User: The target is the putative monooxygenase YcnE from Alphaproteobacteria.

Target sequence: MLIVTGTVEVSVEGVEKAAKAAQEMVAETVKEPGCLIYEFSQILGHANRFRVYEEWQDQAALEAHFSAPHMAAFQAVLGEVGVTSSDIYRVAGGEKQPLR

Starting nanobody, numbered sequentially along the chain: EVQLVESGGGLVQPGGSLRLSCAASGFTFSNYYMSWVRQAPGKGLEWIGRIDLGGSTDYNPSLKSLVTISRDNSKNTLYLQMNSLRAEDTATYYCARIPLLYINISPEDLGLLDYWGQGTTVTVSS

All structures and binding outcomes here are predicted rather than measured.

The first candidate is L100K in CDR3. The binder's Leu100 rests against target Leu78 and Val83, and its backbone hydrogen-bonds to Gln75 and Ser86. What happens?

Reply: Predicted affinity is lower, so the starting nanobody remains the working design. No reliable binding mode emerges, plausibly because lysine brings a charge to a hydrophobic patch.

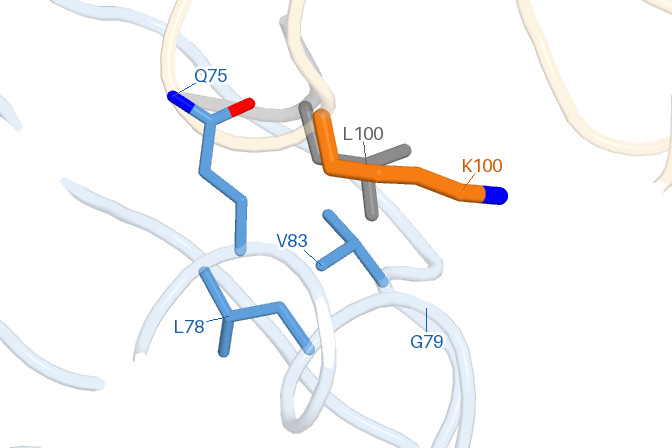
L100K, with the old side chain in gray, the new in orange, and target Gln75, Leu78, Gly79 and Val83 in blue. Throughout, dashed lines are the polar contacts of just the one model drawn; the description keeps to bonds found in a majority of the models.

User: What about E108D? Glu108 in CDR3 has no lasting contact with the target.

Reply: Predicted binding is essentially unchanged, and the mutation is not kept. Aspartate preserves the charge and likewise finds no steady partner.

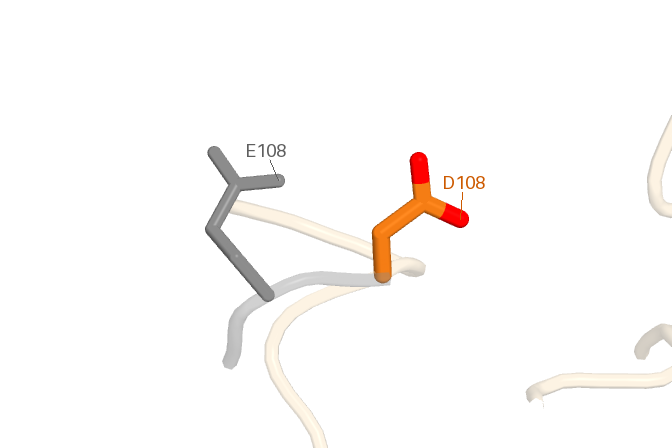
E108D, with the old binder overlaid on the new pose and no target residue near enough to draw.

User: Pro99 in CDR3 only grazes target Gln75. How does P99D fare?

Reply: It ranks about level, so proline stays. Asp99 hydrogen-bonds to target Gln75, while binder Tyr102 and Asn104 gain bonds to target Glu54 and the Ser86 backbone, respectively. Binder Leu101 loses contact with Gln75. Extra hydrogen bonds evidently need not bring a net benefit.

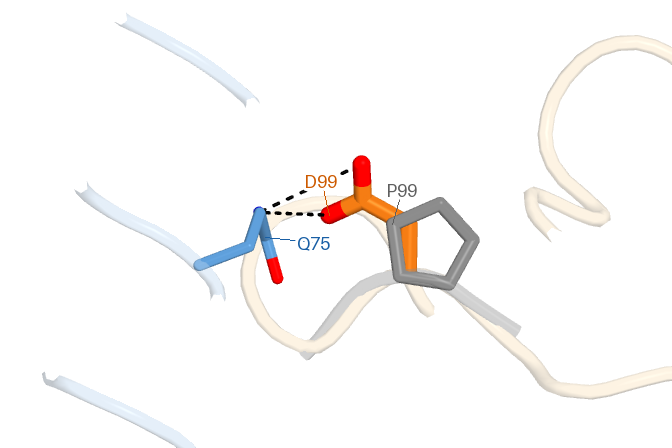
P99D beside target Gln75.

User: And Y102I? Tyr102 in CDR3 lies against target Phe66, Met71 and Ile88.

Reply: This is expected to reduce affinity. The binder's placement becomes uncertain; isoleucine probably cannot span the surface that the aromatic ring covers.

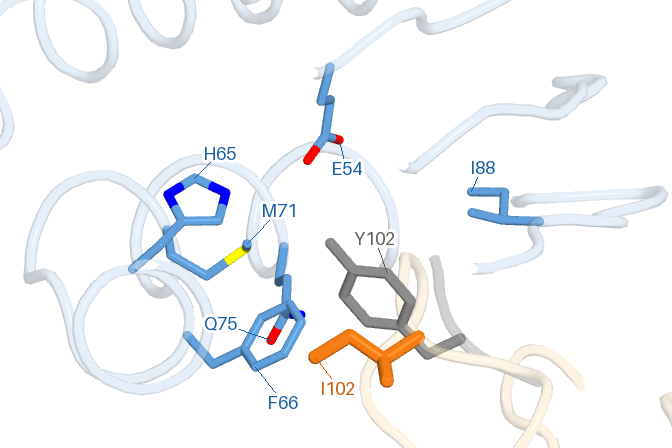
Y102I with target residues including Phe66, Met71 and Ile88.

User: Suppose N31Q and L100Y come together. Asn31 in CDR1 hydrogen-bonds to the target's Gly79 backbone, and binder Leu100 touches target Leu78 and Val83.

Reply: The pair scores below the working design, without a dependable pose. Tyrosine may crowd the patch, or the longer glutamine may misplace its amide, but their effects cannot be separated.

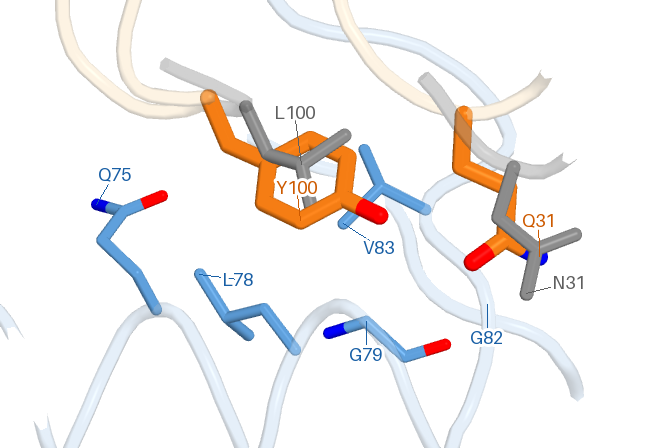
N31Q and L100Y with target residues including Leu78, Gly79 and Val83.

User: What does P99W make of the binder proline's faint contact with target Gln75?

Reply: Predicted affinity holds about steady, and the working design stands. Trp99 reaches target Phe66, Met71 and Gln75, and binder Tyr102 and Asn104 gain hydrogen bonds to target His65 and the Ser86 backbone. Losses may offset this: binder Leu101 leaves Gln75, and binder Asp109 loses its salt bridge to target Arg90.

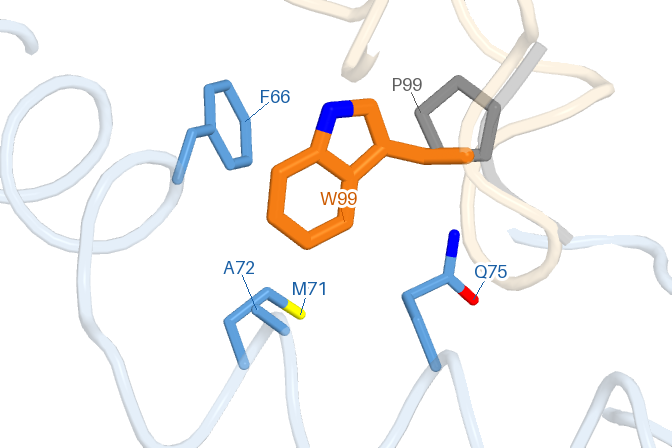
P99W with target Phe66, Met71, Ala72 and Gln75.

User: Ile103 in CDR3 leans on target Ser86. What about I103L?

Reply: It ranks about the same and is not adopted. Leucine makes the same contact, suggesting that branching matters little here.

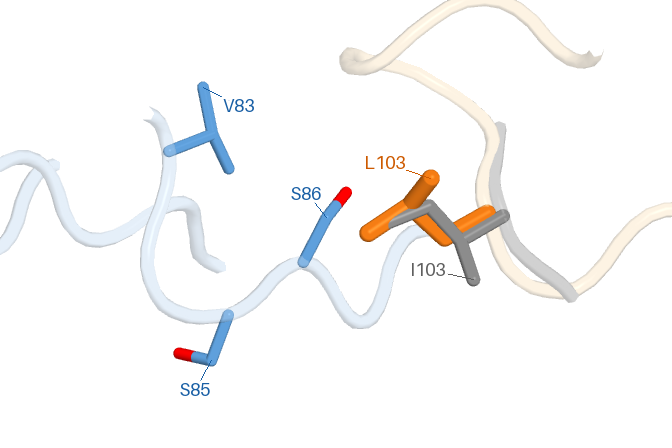
I103L near target Val83, Ser85 and Ser86.

User: How about Y102W, changing the binder ring that meets target Phe66, Met71 and Ile88?

Reply: Predicted binding is about unchanged, so tyrosine remains. Tryptophan retains Phe66 and Ile88, though not Met71. Alongside the isoleucine result, this suggests the site prefers an aromatic ring.

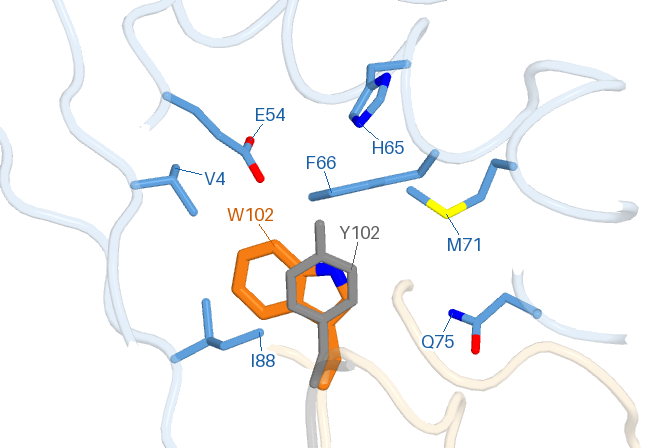
Y102W among target residues including His65, Phe66, Met71 and Ile88.

User: Leu101 in CDR3 nestles among target Val8, Phe74, Gln75, Leu78 and Ile88, with its backbone bonded to Ser86. What follows from L101K?

Reply: The candidate ranks lower. No trustworthy pose results, likely because burying a charge in this largely hydrophobic pocket is costly.

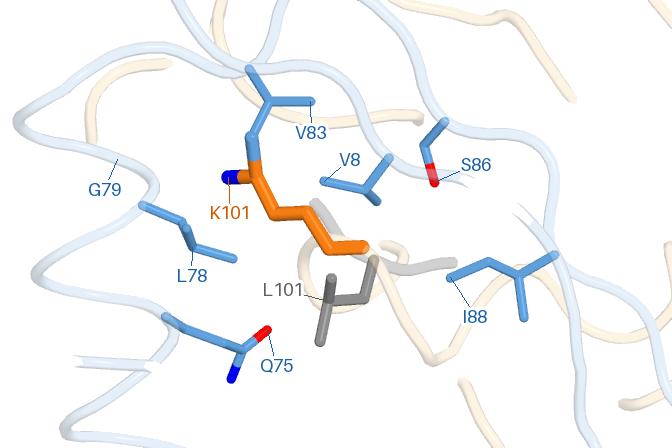
L101K with target residues including Val8, Leu78 and Ile88.

User: And L101H, replacing the same leucine in that pocket?

Reply: Predicted binding is reduced. The complex is poorly defined, and histidine's flat, polar ring may be a poor match for the greasy lining.

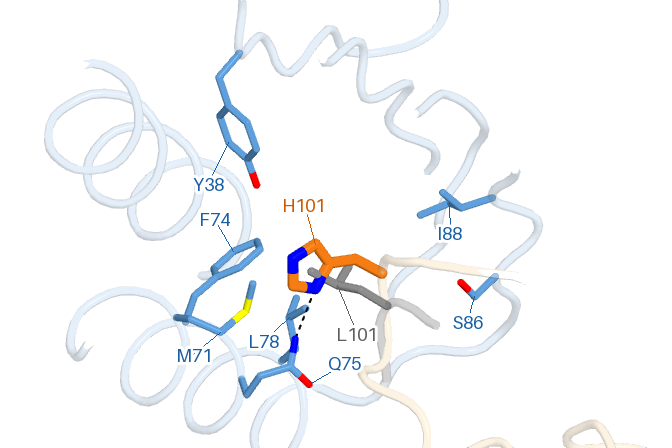
L101H with target residues including Tyr38, Phe74, Leu78 and Ile88.

User: What does L100W do where the binder's leucine meets target Leu78 and Val83?

Reply: It is expected to reduce affinity. There is no reliable pose to inspect, but the indole may be too bulky for this spot.

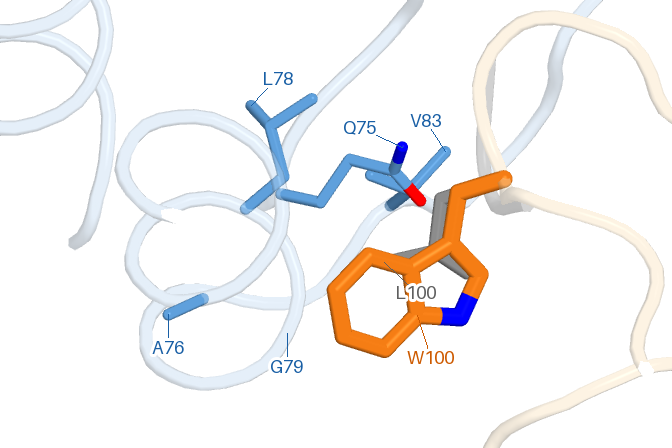
L100W with target residues including Gln75, Leu78 and Val83.

User: Consider N31P with L100Y, changing the binder residues that bond to target Gly79 and touch Leu78 and Val83.

Reply: Together they score below the working design, and their placement is uncertain. Proline lacks asparagine's hydrogen-bonding side chain. Both paired candidates share Tyr100, making it a suspect, although neither isolates it.

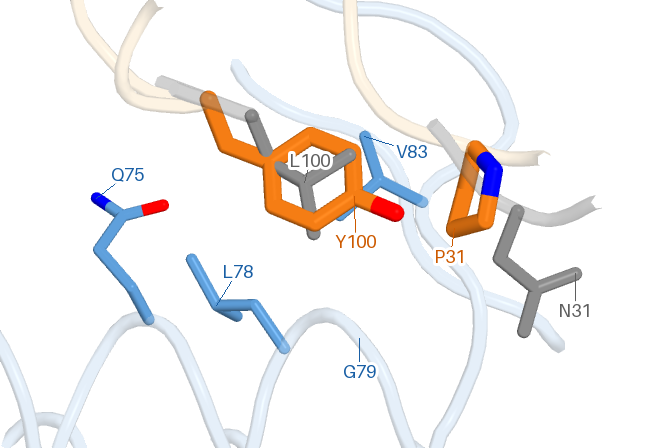
N31P and L100Y with target Gln75, Leu78, Gly79 and Val83.

User: How does P99N fare, at the binder proline that brushes target Gln75?

Reply: Predicted affinity is far higher, and this becomes the working design. Asn99 hydrogen-bonds to Gln75, binder Tyr102 and Asn104 gain bonds to target Glu54 and the Ser86 backbone, and binder Leu101 loses its Gln75 contact. P99D shows the same changes, so contacts alone do not explain the gain. Perhaps a neutral amide is easier to shield from water than a carboxylate.

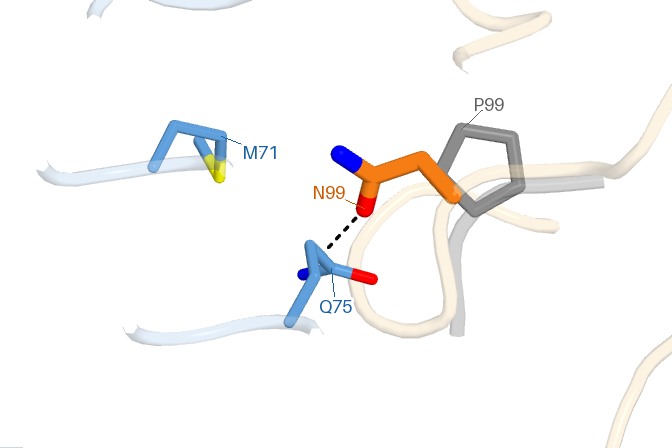
P99N with target Met71 and Gln75.

User: Tyr32 in CDR1 now hydrogen-bonds to the target's Gln75 backbone and lies over Gly79. What about Y32W?

Reply: Predicted binding is improved, so Y32W joins P99N in the working design. Trp32 gives up the hydrogen bond and rests against both Gln75 and Gly79. Its broader ring may better cover the helix where glycine leaves the surface open.

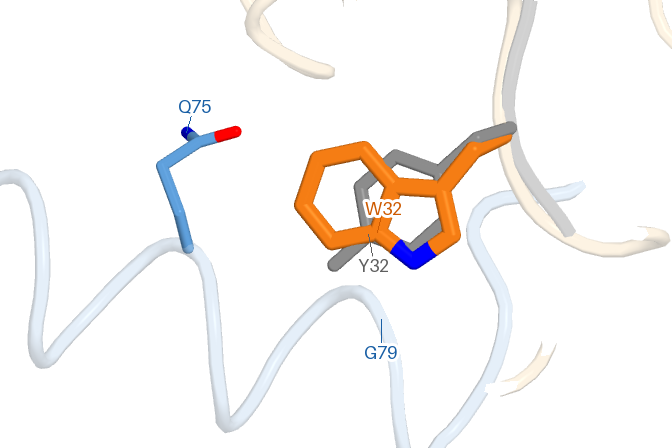
Y32W with target Gln75 and Gly79.

User: And L101I? Binder Leu101 currently contacts target Val8, Phe74, Leu78 and Ile88, with a backbone bond to Ser86.

Reply: It scores about level with the working design, which keeps leucine. Isoleucine preserves all those contacts except Ile88. Unlike lysine and histidine, it is nonpolar, which probably explains the tolerance.

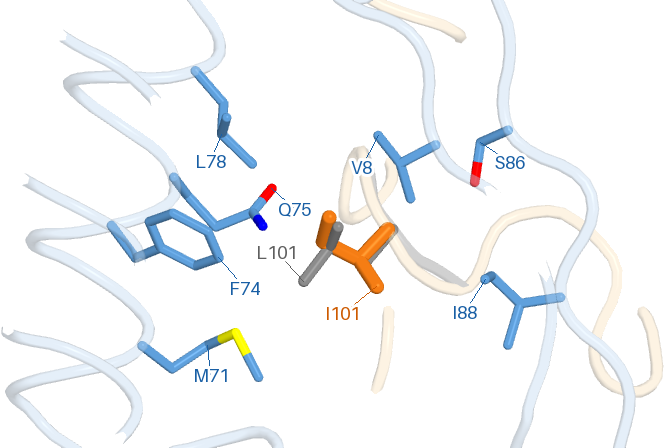
L101I with target residues including Val8, Phe74, Leu78 and Ile88.

User: What about I98F with S106D, both in CDR3? Ile98 has no persistent target contact, and Ser106 just skims target Arg90.

Reply: The pair is expected to enhance affinity, and both enter the working design. Neither new residue steadily touches the target. Binder Asn99 also loses its bond to target Gln75, and binder Tyr102 loses a contact with target Val4. The contacts do not explain the improvement, and neither mutation can be credited alone.

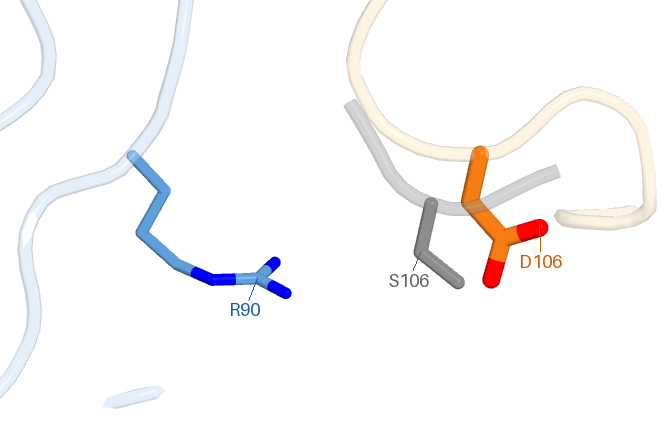
S106D with target Arg90.

User: Binder Leu100 still sits against target Leu78 and Val83, with its backbone bonded to Gln75. How does L100F compare?

Reply: It ranks far lower, so leucine stays. Phe100 keeps those contacts, adds packing against target Gln75 and Gly79, and makes a backbone bond to Ser86. Binder Asn99 regains its Gln75 bond, while Thr28 in CDR1 loses one to target Glu80. The contacts do not readily explain so large a drop, but the ring may fit with strain, consistent with the tryptophan and tyrosine candidates here.

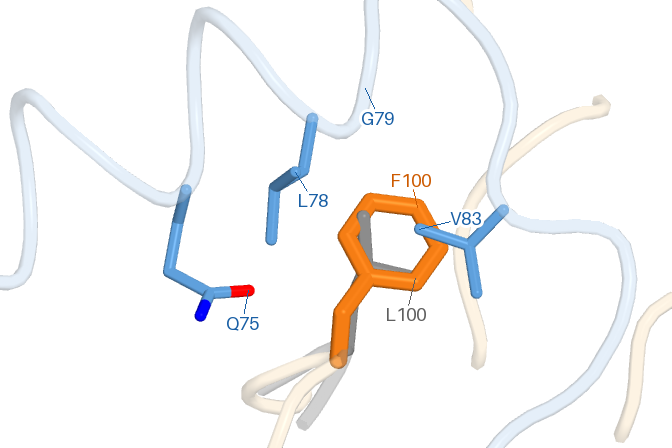
L100F with target Gln75, Leu78, Gly79 and Val83.

User: Which design ranks highest overall?

Reply: The one carrying Y32W, I98F, P99N and S106D, which ranks far above the start and has a confidently predicted interface.

Its sequence: EVQLVESGGGLVQPGGSLRLSCAASGFTFSNWYMSWVRQAPGKGLEWIGRIDLGGSTDYNPSLKSLVTISRDNSKNTLYLQMNSLRAEDTATYYCARFNLLYINIDPEDLGLLDYWGQGTTVTVSS

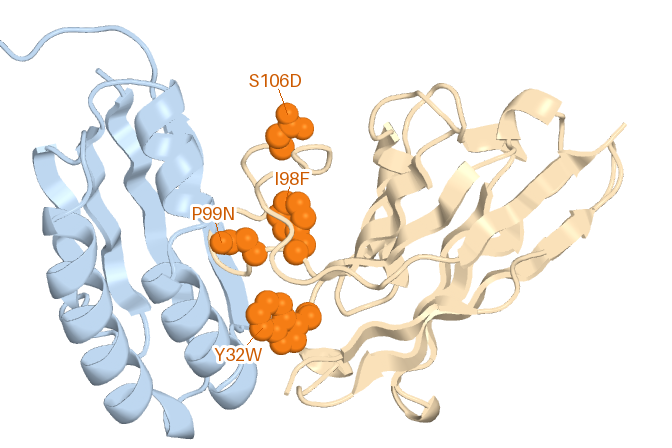
The final complex, with the target pale blue, the binder pale orange, and side chains that differ from the start as orange spheres.

User: What does this target want from a binder?

Reply: The predictions favor a hydrophobic CDR3 core: leucine at 100 against target Leu78 and Val83, leucine or isoleucine at 101 among target Val8, Phe74 and Leu78, and an aromatic ring at 102 against target Phe66 and Ile88.

Around that core, they favor neutral asparagine at binder position 99 and tryptophan at 32, accept isoleucine or leucine at 103, and support Phe98 with Asp106 as a pair. Binder Thr28, Asn31 and Asn104 supply modelled hydrogen bonds, and Leu112 touches target Phe66, though none is varied alone.

They disfavor lysine or bulky rings at 100, lysine or histidine at 101, and trading the ring at 102 for isoleucine. Added contacts alone are a poor guide to predicted affinity.